The target is a beta-lactamase-inhibitor-like, PepSY-like domain-containing protein from Bacteroidota, possibly just one domain of it. The site runs across beta strands that mix aromatic, aliphatic and charged side chains, and extends onto a largely hydrophobic stretch at the N-terminus.

Target sequence: MNNFVKRVIEGNGITPPIICLNAFNSNFNDTINVEWFDRADHFEAIFYKDNLEHIAIFDLSGSLVEYKLFLPVEFLPEAIKTYLESKGEIMNSVLINKGNTIEYEVIVRDANFTRYLILLSDLGKVIEEKKL

The starting design, a 75-residue minibinder with three helices: MREELRDFIYFMIDRAKELIWSATNEEDEQALEELREEFLDILEELGDDFEEAARRLSRLIRAYRRVQGAVFRRR

This is the structural model for those sequences.
């Protein structure tokens, strides 16, 4: 990729603490368009990997505590997809990786065009449901 | 060089369109619609004023990231 093009598309966020950068590089490779944010009680890296948009969250000690990505609907576990499709149209989904657990947060629009934000465990149990 | 930026702008238009469906409030939806429209406008500007289009693109990418971060945090 041309250096000029790289400079145009690369972010212009903060420089992260080295401990966060090392943890980031240990967990993610082949990332594009990485931009860092200082959120006072944590640091965020927003980036693209495998054609998916990600956010990774680091605590002040530099540990990766969770990351999220926008997950194409076709990659939802089949049971979750089937259940949610019985309730309405799946508008999008987010995979949330908390280290020990994976959760799915999905926006579903019902026949009345009401949108719901539904958080599910990786086994398909509804954890939380919120009308938007 | 121009073709690479053109490809990236199309990529950003698709990202903004998809992110609209991820937003949980009208403010973020509207901001993303405006950004998508601005990315579309830059495509024409690439042919007319490349340096201005590139600077504007850089600013729009940062604006997109701010809204993207807000959408993620509300999710």
């Amino acid at each position: 990729m041309n250096n000029f093009v790289k400079r145009v598309i690369e972010g212009n966020g903060i420089t992260p603490p080295i401990i966060c950068l090392n943890a980031f590089n240990s967990n993610f490779n082949d990332t594009i368009n990485v931009e860092w944010f200082d959120r006072a009680d944590h640091f965020e890296a927003i980036f693209y990997k495998d054609n998916l948009e990600h956010i990774a969250i680091f605590d002040l000690s530099g540990s990766l505590v969770e990351y999220k990505l926008f997950l194409p609907v076709e990659f939802l576990p089949e049971a979750i997809k089937t259940y949610l499709e019985s309730k309405g149209e799946i508008m999008n989904s987010v995979l949330i990786n908390k280290g020990n657990t994976i959760e799915y947060e999905v926006i579903v629009r019902d026949a009345n065009f009401t949108r719901y934000l539904i958080l599910l465990s990786d086994l398909g149990k509804v954890i939380e449901e919120k009308k938007l | 060089m121009r073709e690479e930026l053109r490809d990236f702008i199309y990529f950003m238009i698709d990202r903004a369109k998809e992110l609209i469906w991820s937003a949980t409030n009208e403010e973020d939806e509207q901001a993303l619609e405006e950004l998508r429209e601005e990315f579309l406008d830059i495509l024409e500007e690439l042919g007319d004023d490349f340096e201005e289009a590139a600077r504007r693109l850089s600013r729009l990418i940062r604006a997109y990231r701010r809204v993207q971060g807000a959408v993620f945090r509300r999710r």

Every structure here, like every gain, loss or tie, comes from computation rather than measurement. Each step edits the working design, the best one so far. Edited residues are always the binder's, and the residues they touch are the target's.

What happens with F11E+E29Y+R65N+F72M? F11 rests on target Y48, E29 pairs with R115, R65 hydrogen-bonds to N33, and F72 nestles among I55, K68 and F70. Predicted binding is much weaker, with no reliable placement of the binder. Losing two rings and a salt bridge together may be too costly.

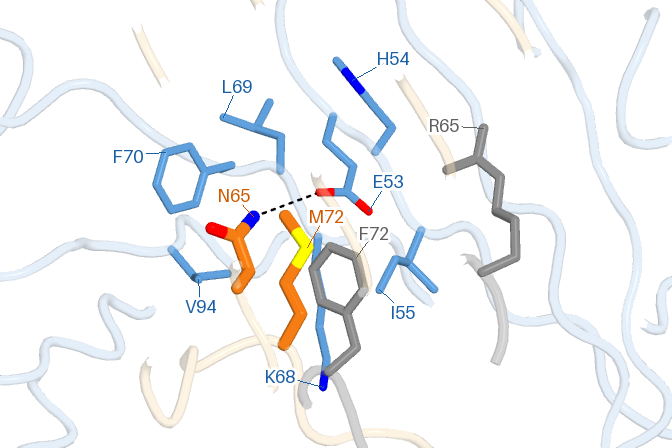
F72M and R65N with target E53, I55 and F70; old side chains are gray, new ones orange and target residues blue. In every panel, a dashed line is a polar contact in that particular model; a bond that most other predictions lack is treated as absent in the text.

Is T24L+R62Q tolerated? T24, in the loop after helix 1, touches target L132, while R62 in helix 3 only grazes N12 and E35. The pair is expected to hurt badly, and no clear binding mode emerges. Such sparse contacts do not explain so large a loss.

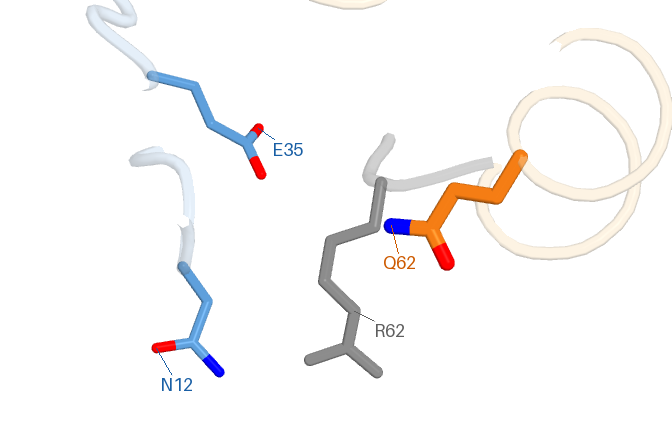
R62Q overlaid on the earlier pose, near target N12 and E35.

What about A23I+T24Y+Q68E? The backbone of A23 bonds to target R115, T24 meets L132, and Q68 in helix 3 hydrogen-bonds to E53. The modelled interface deteriorates sharply, leaving the pose uncertain. Glutamate may repel E53, and the bulkier loop residues may not fit.

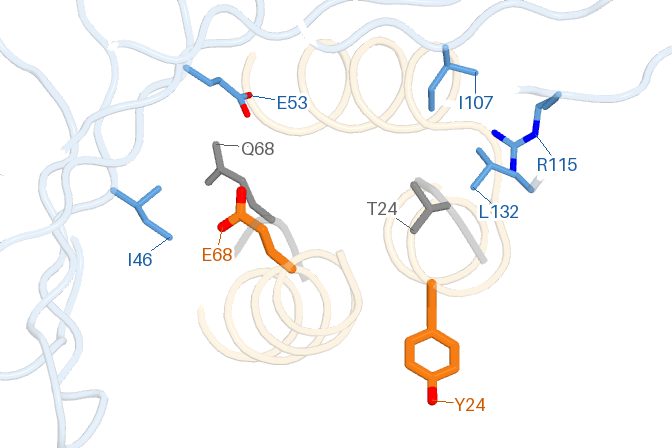
T24Y and Q68E overlaid near target E53, R115 and L132.

How does R15Q+F72S+R75E fare? R15 in helix 1 forms a salt bridge with target E53, the terminal R75 forms another with E105, and F72 lies against I55 and F70. These edits are predicted to destabilize the complex greatly. No new contacts can be trusted, but removing two positive partners of target glutamates is a plausible cause.

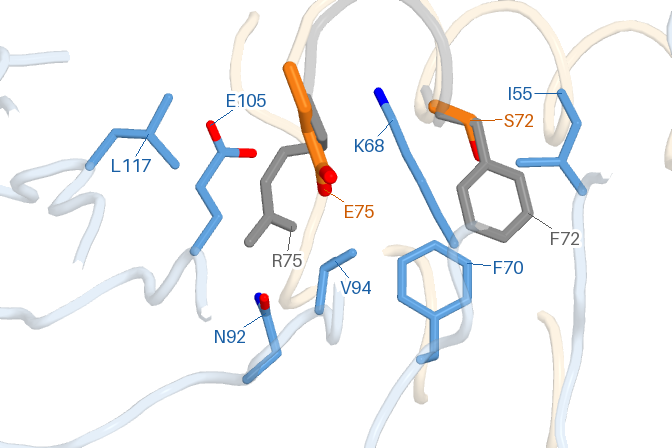
R75E and F72S overlaid near target I55, F70 and E105.

What follows from M12H+F50I+R62H? M12 in helix 1 has no steady partner; in helix 3, F50 touches target F4 and R62 brushes N12 and E35. Predicted binding is much stronger, and this becomes the working design. H12 lies against Y48 and hydrogen-bonds to it, while H62 fits against N12, E35 and F37, bonding to E35. I50 lets go of F4, and some packing on target V5, V8 and I9 disappears. Histidine's compact polar ring probably suits these mixed aromatic and polar patches, though no single edit can take the credit.

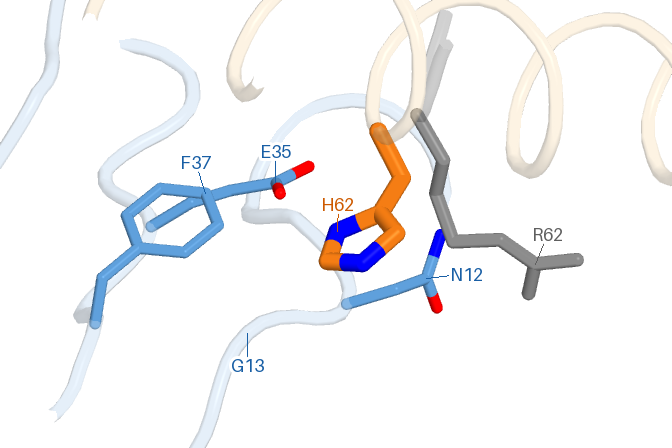
R62H with target N12, G13, E35 and F37.

Where does F11M+E51S+I61H+F72H lead? F11 sits on target Y48, E51 touches F4, I61 skims N33 and E35, and F72 covers the patch around F70. The modelled interface deteriorates severely, with no dependable pose. Replacing both phenylalanines may sacrifice too much hydrophobic packing.

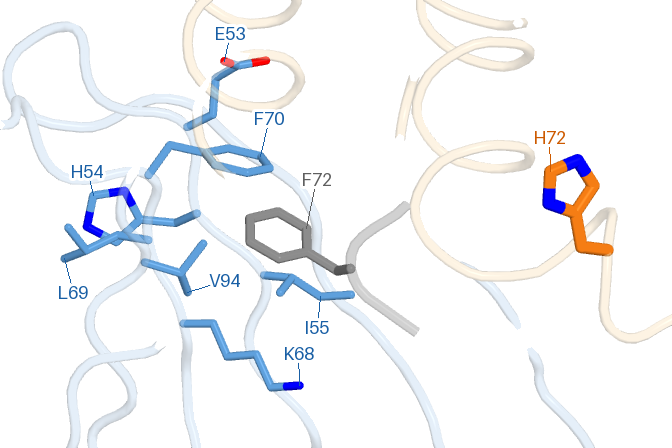
F72H overlaid near target I55, K68 and F70.

Does I20Q+R73E matter? I20 in helix 1 has no lasting contact, while R73, late in helix 3, pairs with target E44 but also sits near the positive R39. The edits are expected to help, and both enter the working design. Q20 just reaches R115, and E73 has no steady partner. Elsewhere, binder E18 gains packing on target N92, and binder W21 on I107 and R109, as binder L19 and S22 leave F70. Relief of repulsion or the resettling of helix 1 may outweigh the lost salt bridge.

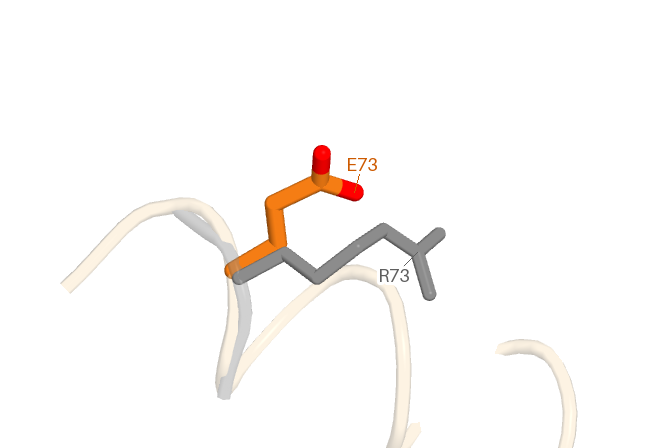
R73E, with the old binder laid onto the new pose and no target residue near enough to draw.

What would E37R+R59E+F72R do? E37 in helix 2 has no regular partner, R59 grazes target N12, and F72 now touches only F70. Predicted binding is about the same, so the working design stays. R37 and E59 make no steady contacts. R72 packs against I55 and pairs with E44, but lies near the positive R39 and K68, so attraction and repulsion may cancel.

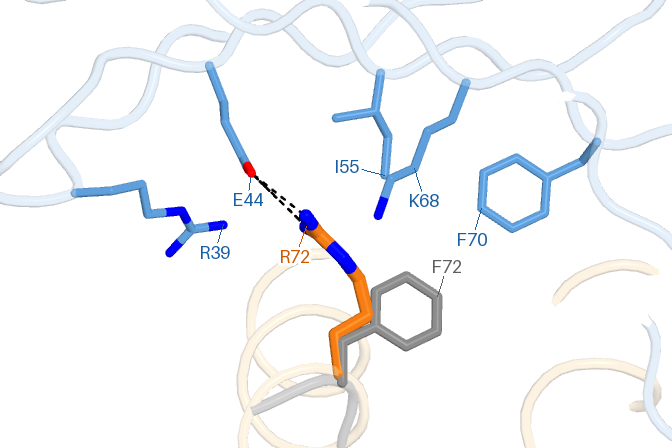
F72R with target R39, E44, I55 and K68.

How about F11Q+W21V+S22D+S58F? In helix 1, F11 touches target Y48 and L52, W21 spreads over M91, I107 and R109, and S22 brushes R115; in helix 3, S58 hydrogen-bonds to N12 and the backbone of I9. The set is expected to hurt greatly, and the binder finds no convincing position. Valine probably cannot cover tryptophan's footprint, and phenylalanine may crowd the space serine occupies.

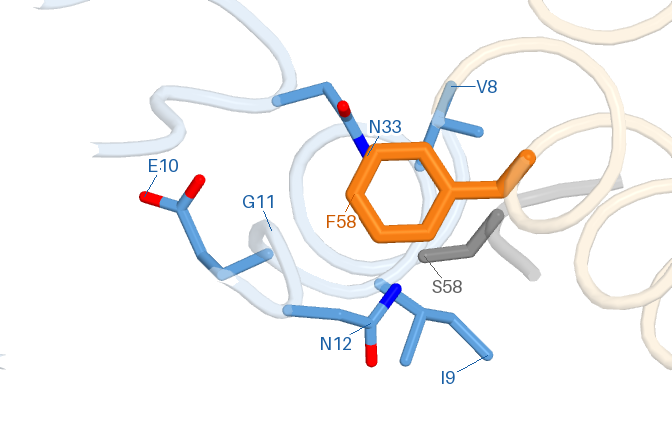
S58F overlaid near target V8, I9 and N12.

What does helix 3 make of L57Q+R65E+Q68M? L57 rests on target V8, R65 bonds to N33 and pairs with E35, and Q68 bonds to E53. Predicted binding is far weaker, with the pose unresolved. A negative charge facing E35 is one suspect; the loss of a hydrophobic contact and of glutamine's hydrogen bond are others.

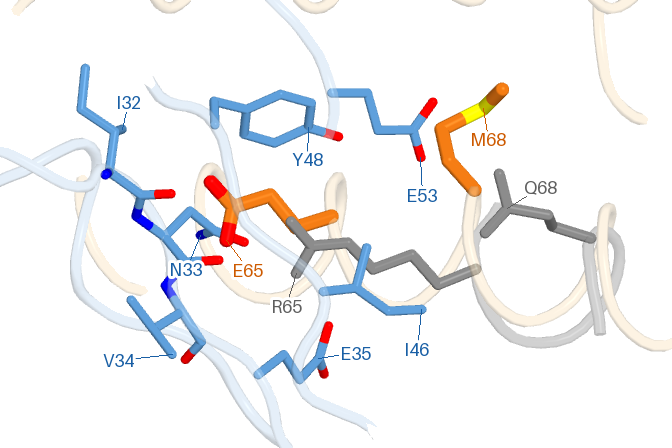
R65E and Q68M overlaid near target N33, E35 and E53.

And A23Y+R55M? A23 holds target R115 through its backbone, and R55 in helix 3 leans on I9. The pair is predicted to destabilize the complex severely, and no trustworthy arrangement appears. Tyrosine could in principle keep a backbone bond, so the trouble may be its bulk in the loop, although R55M could also contribute.

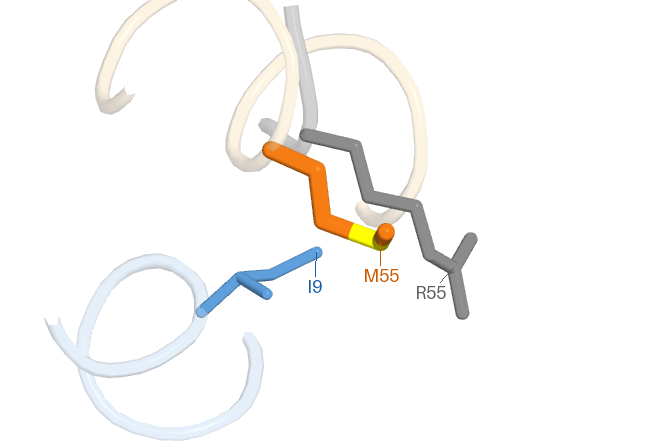
R55M overlaid near target I9.

What comes of T24V+R65H? T24 touches target L132, while R65 bonds to N33, pairs with E35 and lies across F37, I46 and Y48. The modelled interface deteriorates greatly. V24 keeps the L132 contact, and H65 hydrogen-bonds to E35, Y48 and E53. Yet the pose shifts, separating binder E18 from target N92 and binder W21 from I107. Attractive local bonds may come at a price elsewhere.

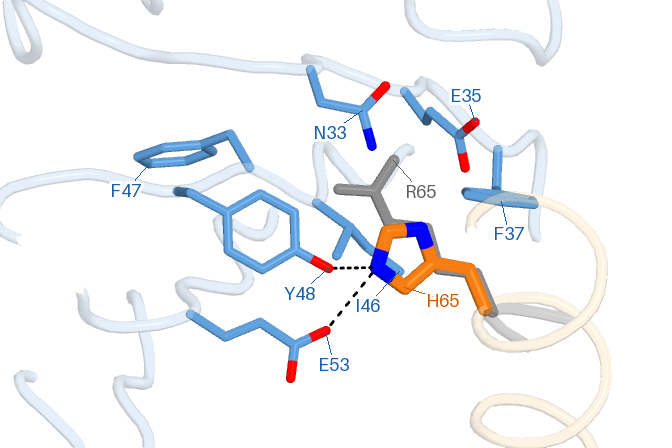
R65H with target E35, F37, Y48 and E53.

How does the complex respond to F11R+E18F+R55T+H62R? F11 touches target Y48 and L52, E18 meets N92, R55 meets I9, and H62 bonds to E35 beside F37. Predicted binding is much weaker, without a settled pose. Restoring arginine at 62 may undo a useful fit, and charge at 11 may spoil the packing there, but neither effect is isolated.

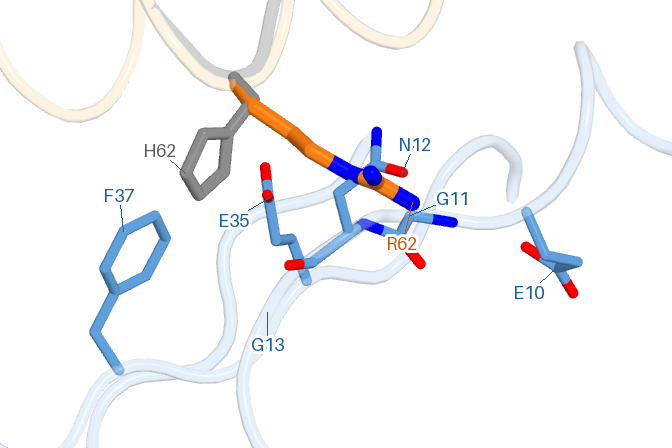
H62R overlaid near target N12, E35 and F37.

What is the effect of M1G+E4N+F8W+F72A? Binder M1 touches target V5, E4 touches F4, F8 sits among F4, V8, I32 and Y48, and F72 meets F70. These edits are expected to hurt considerably, and the binder's placement becomes unclear. Tryptophan may overfill the hydrophobic niche at 8, while glycine and alanine offer little to pack with.

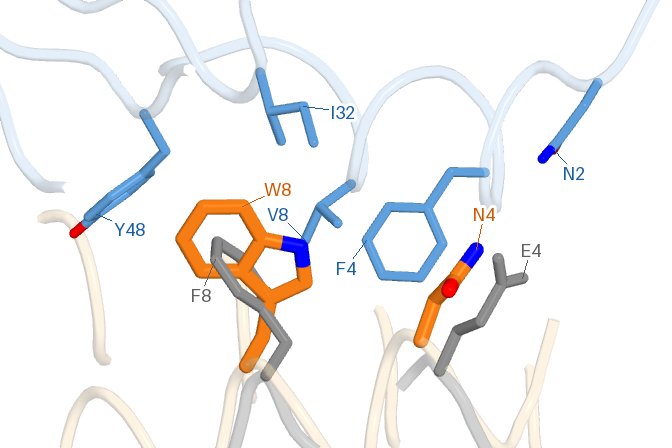
F8W and E4N overlaid near target F4, V8, I32 and Y48.

What if helix 3 takes two serines, R65S+Q68S? R65 spans the target from N33 and E35 to Y48, and Q68 bonds to E53. The modelled interface deteriorates drastically, with no reliable contacts to inspect. Serine can hydrogen-bond, but is probably too short to reach the same partners.

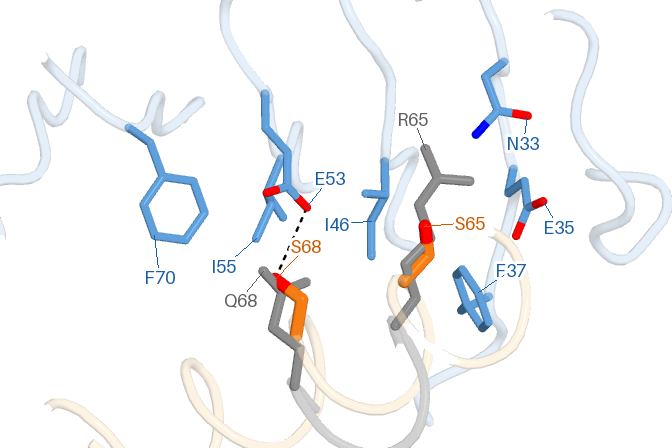
R65S and Q68S with target N33, E35, I46 and E53.

Does helix 1 accommodate F11L+W21D+S22Y? F11 lies on target Y48 and L52, W21 covers M91, I107 and R109, and S22 lightly touches I107, R115 and L132. Predicted binding is far weaker, and the docking is uncertain. Both steps that replace W21 fare badly, which suggests its broad ring matters, though both also alter F11 and S22.

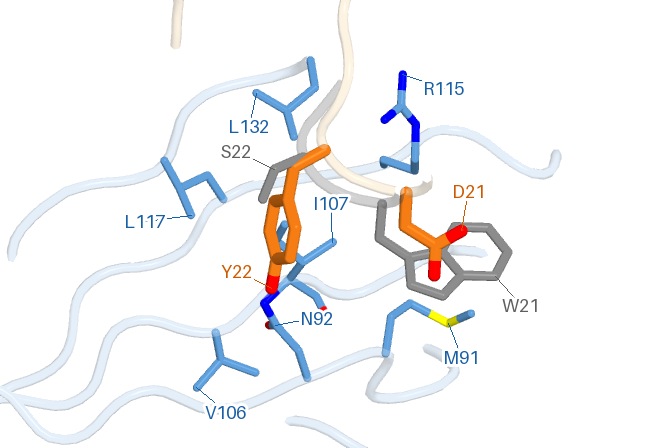
W21D and S22Y overlaid near target M91, I107 and R115.

What happens when earlier edits meet in E37R+R59E+R65H+F72R? E37 has no steady contact, R59 skims target N12, R65 engages N33, E35 and the patch around I46, and F72 touches F70. The combination is predicted to stabilize the complex and becomes the working design. H65 hydrogen-bonds to E35 and Y48 while packing against F37 and I46, and R72 again pairs with E44. R37 and E59 contribute little direct contact, but binder F11 gains target N51 and binder Y64 settles against E53.

The other three edits were neutral together, so R65H makes the difference in this setting, perhaps because its ring both packs and bonds. Its earlier poor showing may reflect T24V or the absence of these companions.

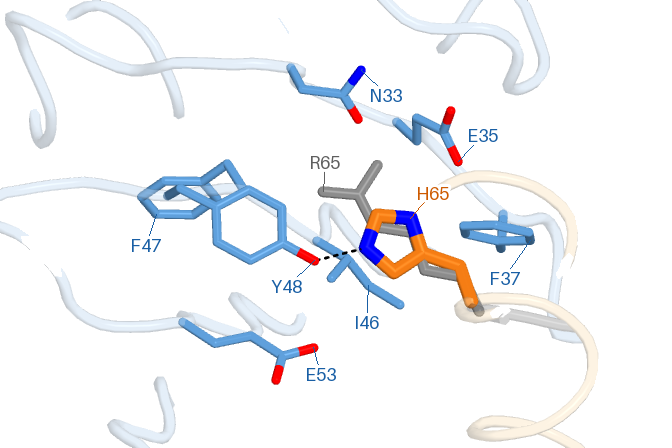
R65H with target E35, F37, I46 and Y48.

Where does F8R+A23P+H65F take the design? F8 occupies the niche by target F4 and V8, A23 bonds to R115, and H65 bonds to E35 and Y48. The set is expected to hurt badly, and no credible pose results. Likely reasons include a charge among hydrophobic residues, a proline constraining the loop, and a ring at 65 that lacks histidine's hydrogen-bonding nitrogens.

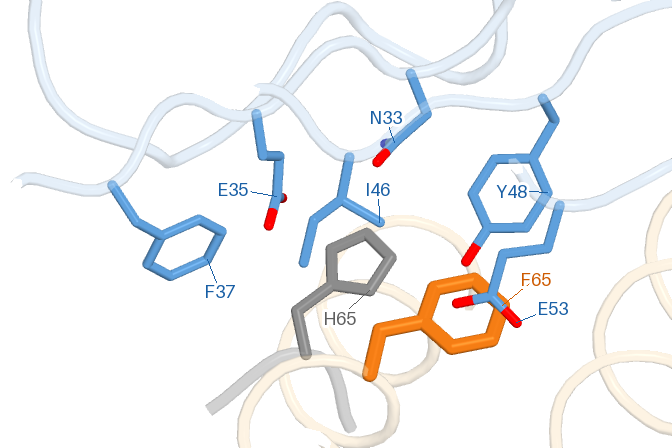
H65F overlaid near target E35, F37 and Y48.

And what of E4V+H65E? E4 in helix 1 rests against target F4, and H65 sits among E35, F37, I46 and Y48. Predicted binding is much weaker, with the binder's position in doubt. As with R65E, repulsion from E35 is a reasonable inference, though E4V may share the blame.

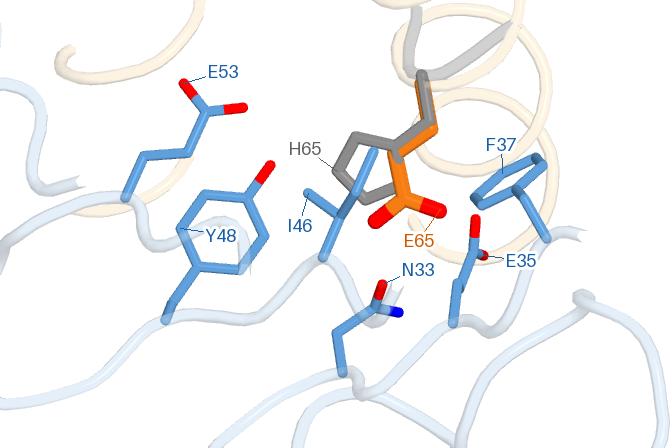
H65E overlaid near target E35, Y48 and E53.

The best design overall carries M12H+I20Q+E37R+F50I+R59E+R62H+R65H+F72R+R73E. Its predicted binding is much stronger than the starting design's, and its interface is modelled with confidence.

Final sequence: MREELRDFIYFHIDRAKELQWSATNEEDEQALEELRREFLDILEELGDDIEEAARRLSELIHAYHRVQGAVRERR

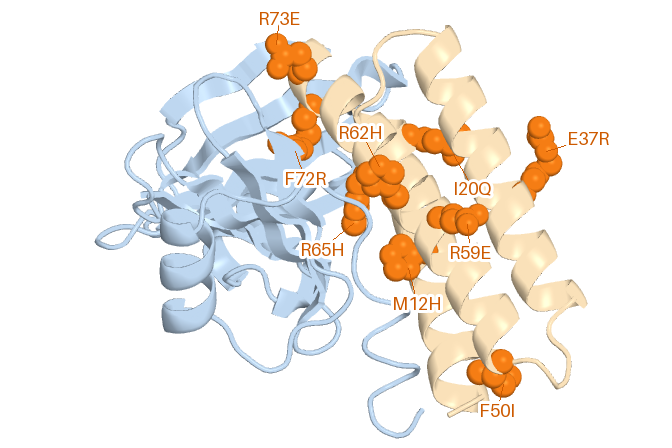
The whole final complex, with the target pale blue, the binder pale orange and side chains that differ from the start as orange spheres.

What, then, does this target want? The predictions favor rings around target Y48, E35 and F37: phenylalanine at binder positions 8 and 11 for packing, and histidine at 12, 62 and 65 for packing combined with hydrogen bonds. They favor positive or hydrogen-bonding partners for the target's glutamates, with binder R15, Y64 and Q68 at E53 and binder R75 at E105. Position 72 accepts either phenylalanine against target F70 or arginine reaching E44.

Toward the edges, the favored designs keep a broad W21 over target M91 and R109, small A23 and T24 in the loop by R115 and L132, hydrophobic L57 on V8, and a small, polar S58 at N12. The predictions argue against acidic residues at binder positions 65, 68 and 75, charges at 8 and 11, bulk in the loop or at 58, and shrinking the side chain at 21. Since the edits all came in groups, these preferences are inferences, and as R65H shows, an edit's predicted outcome can depend on what accompanies it.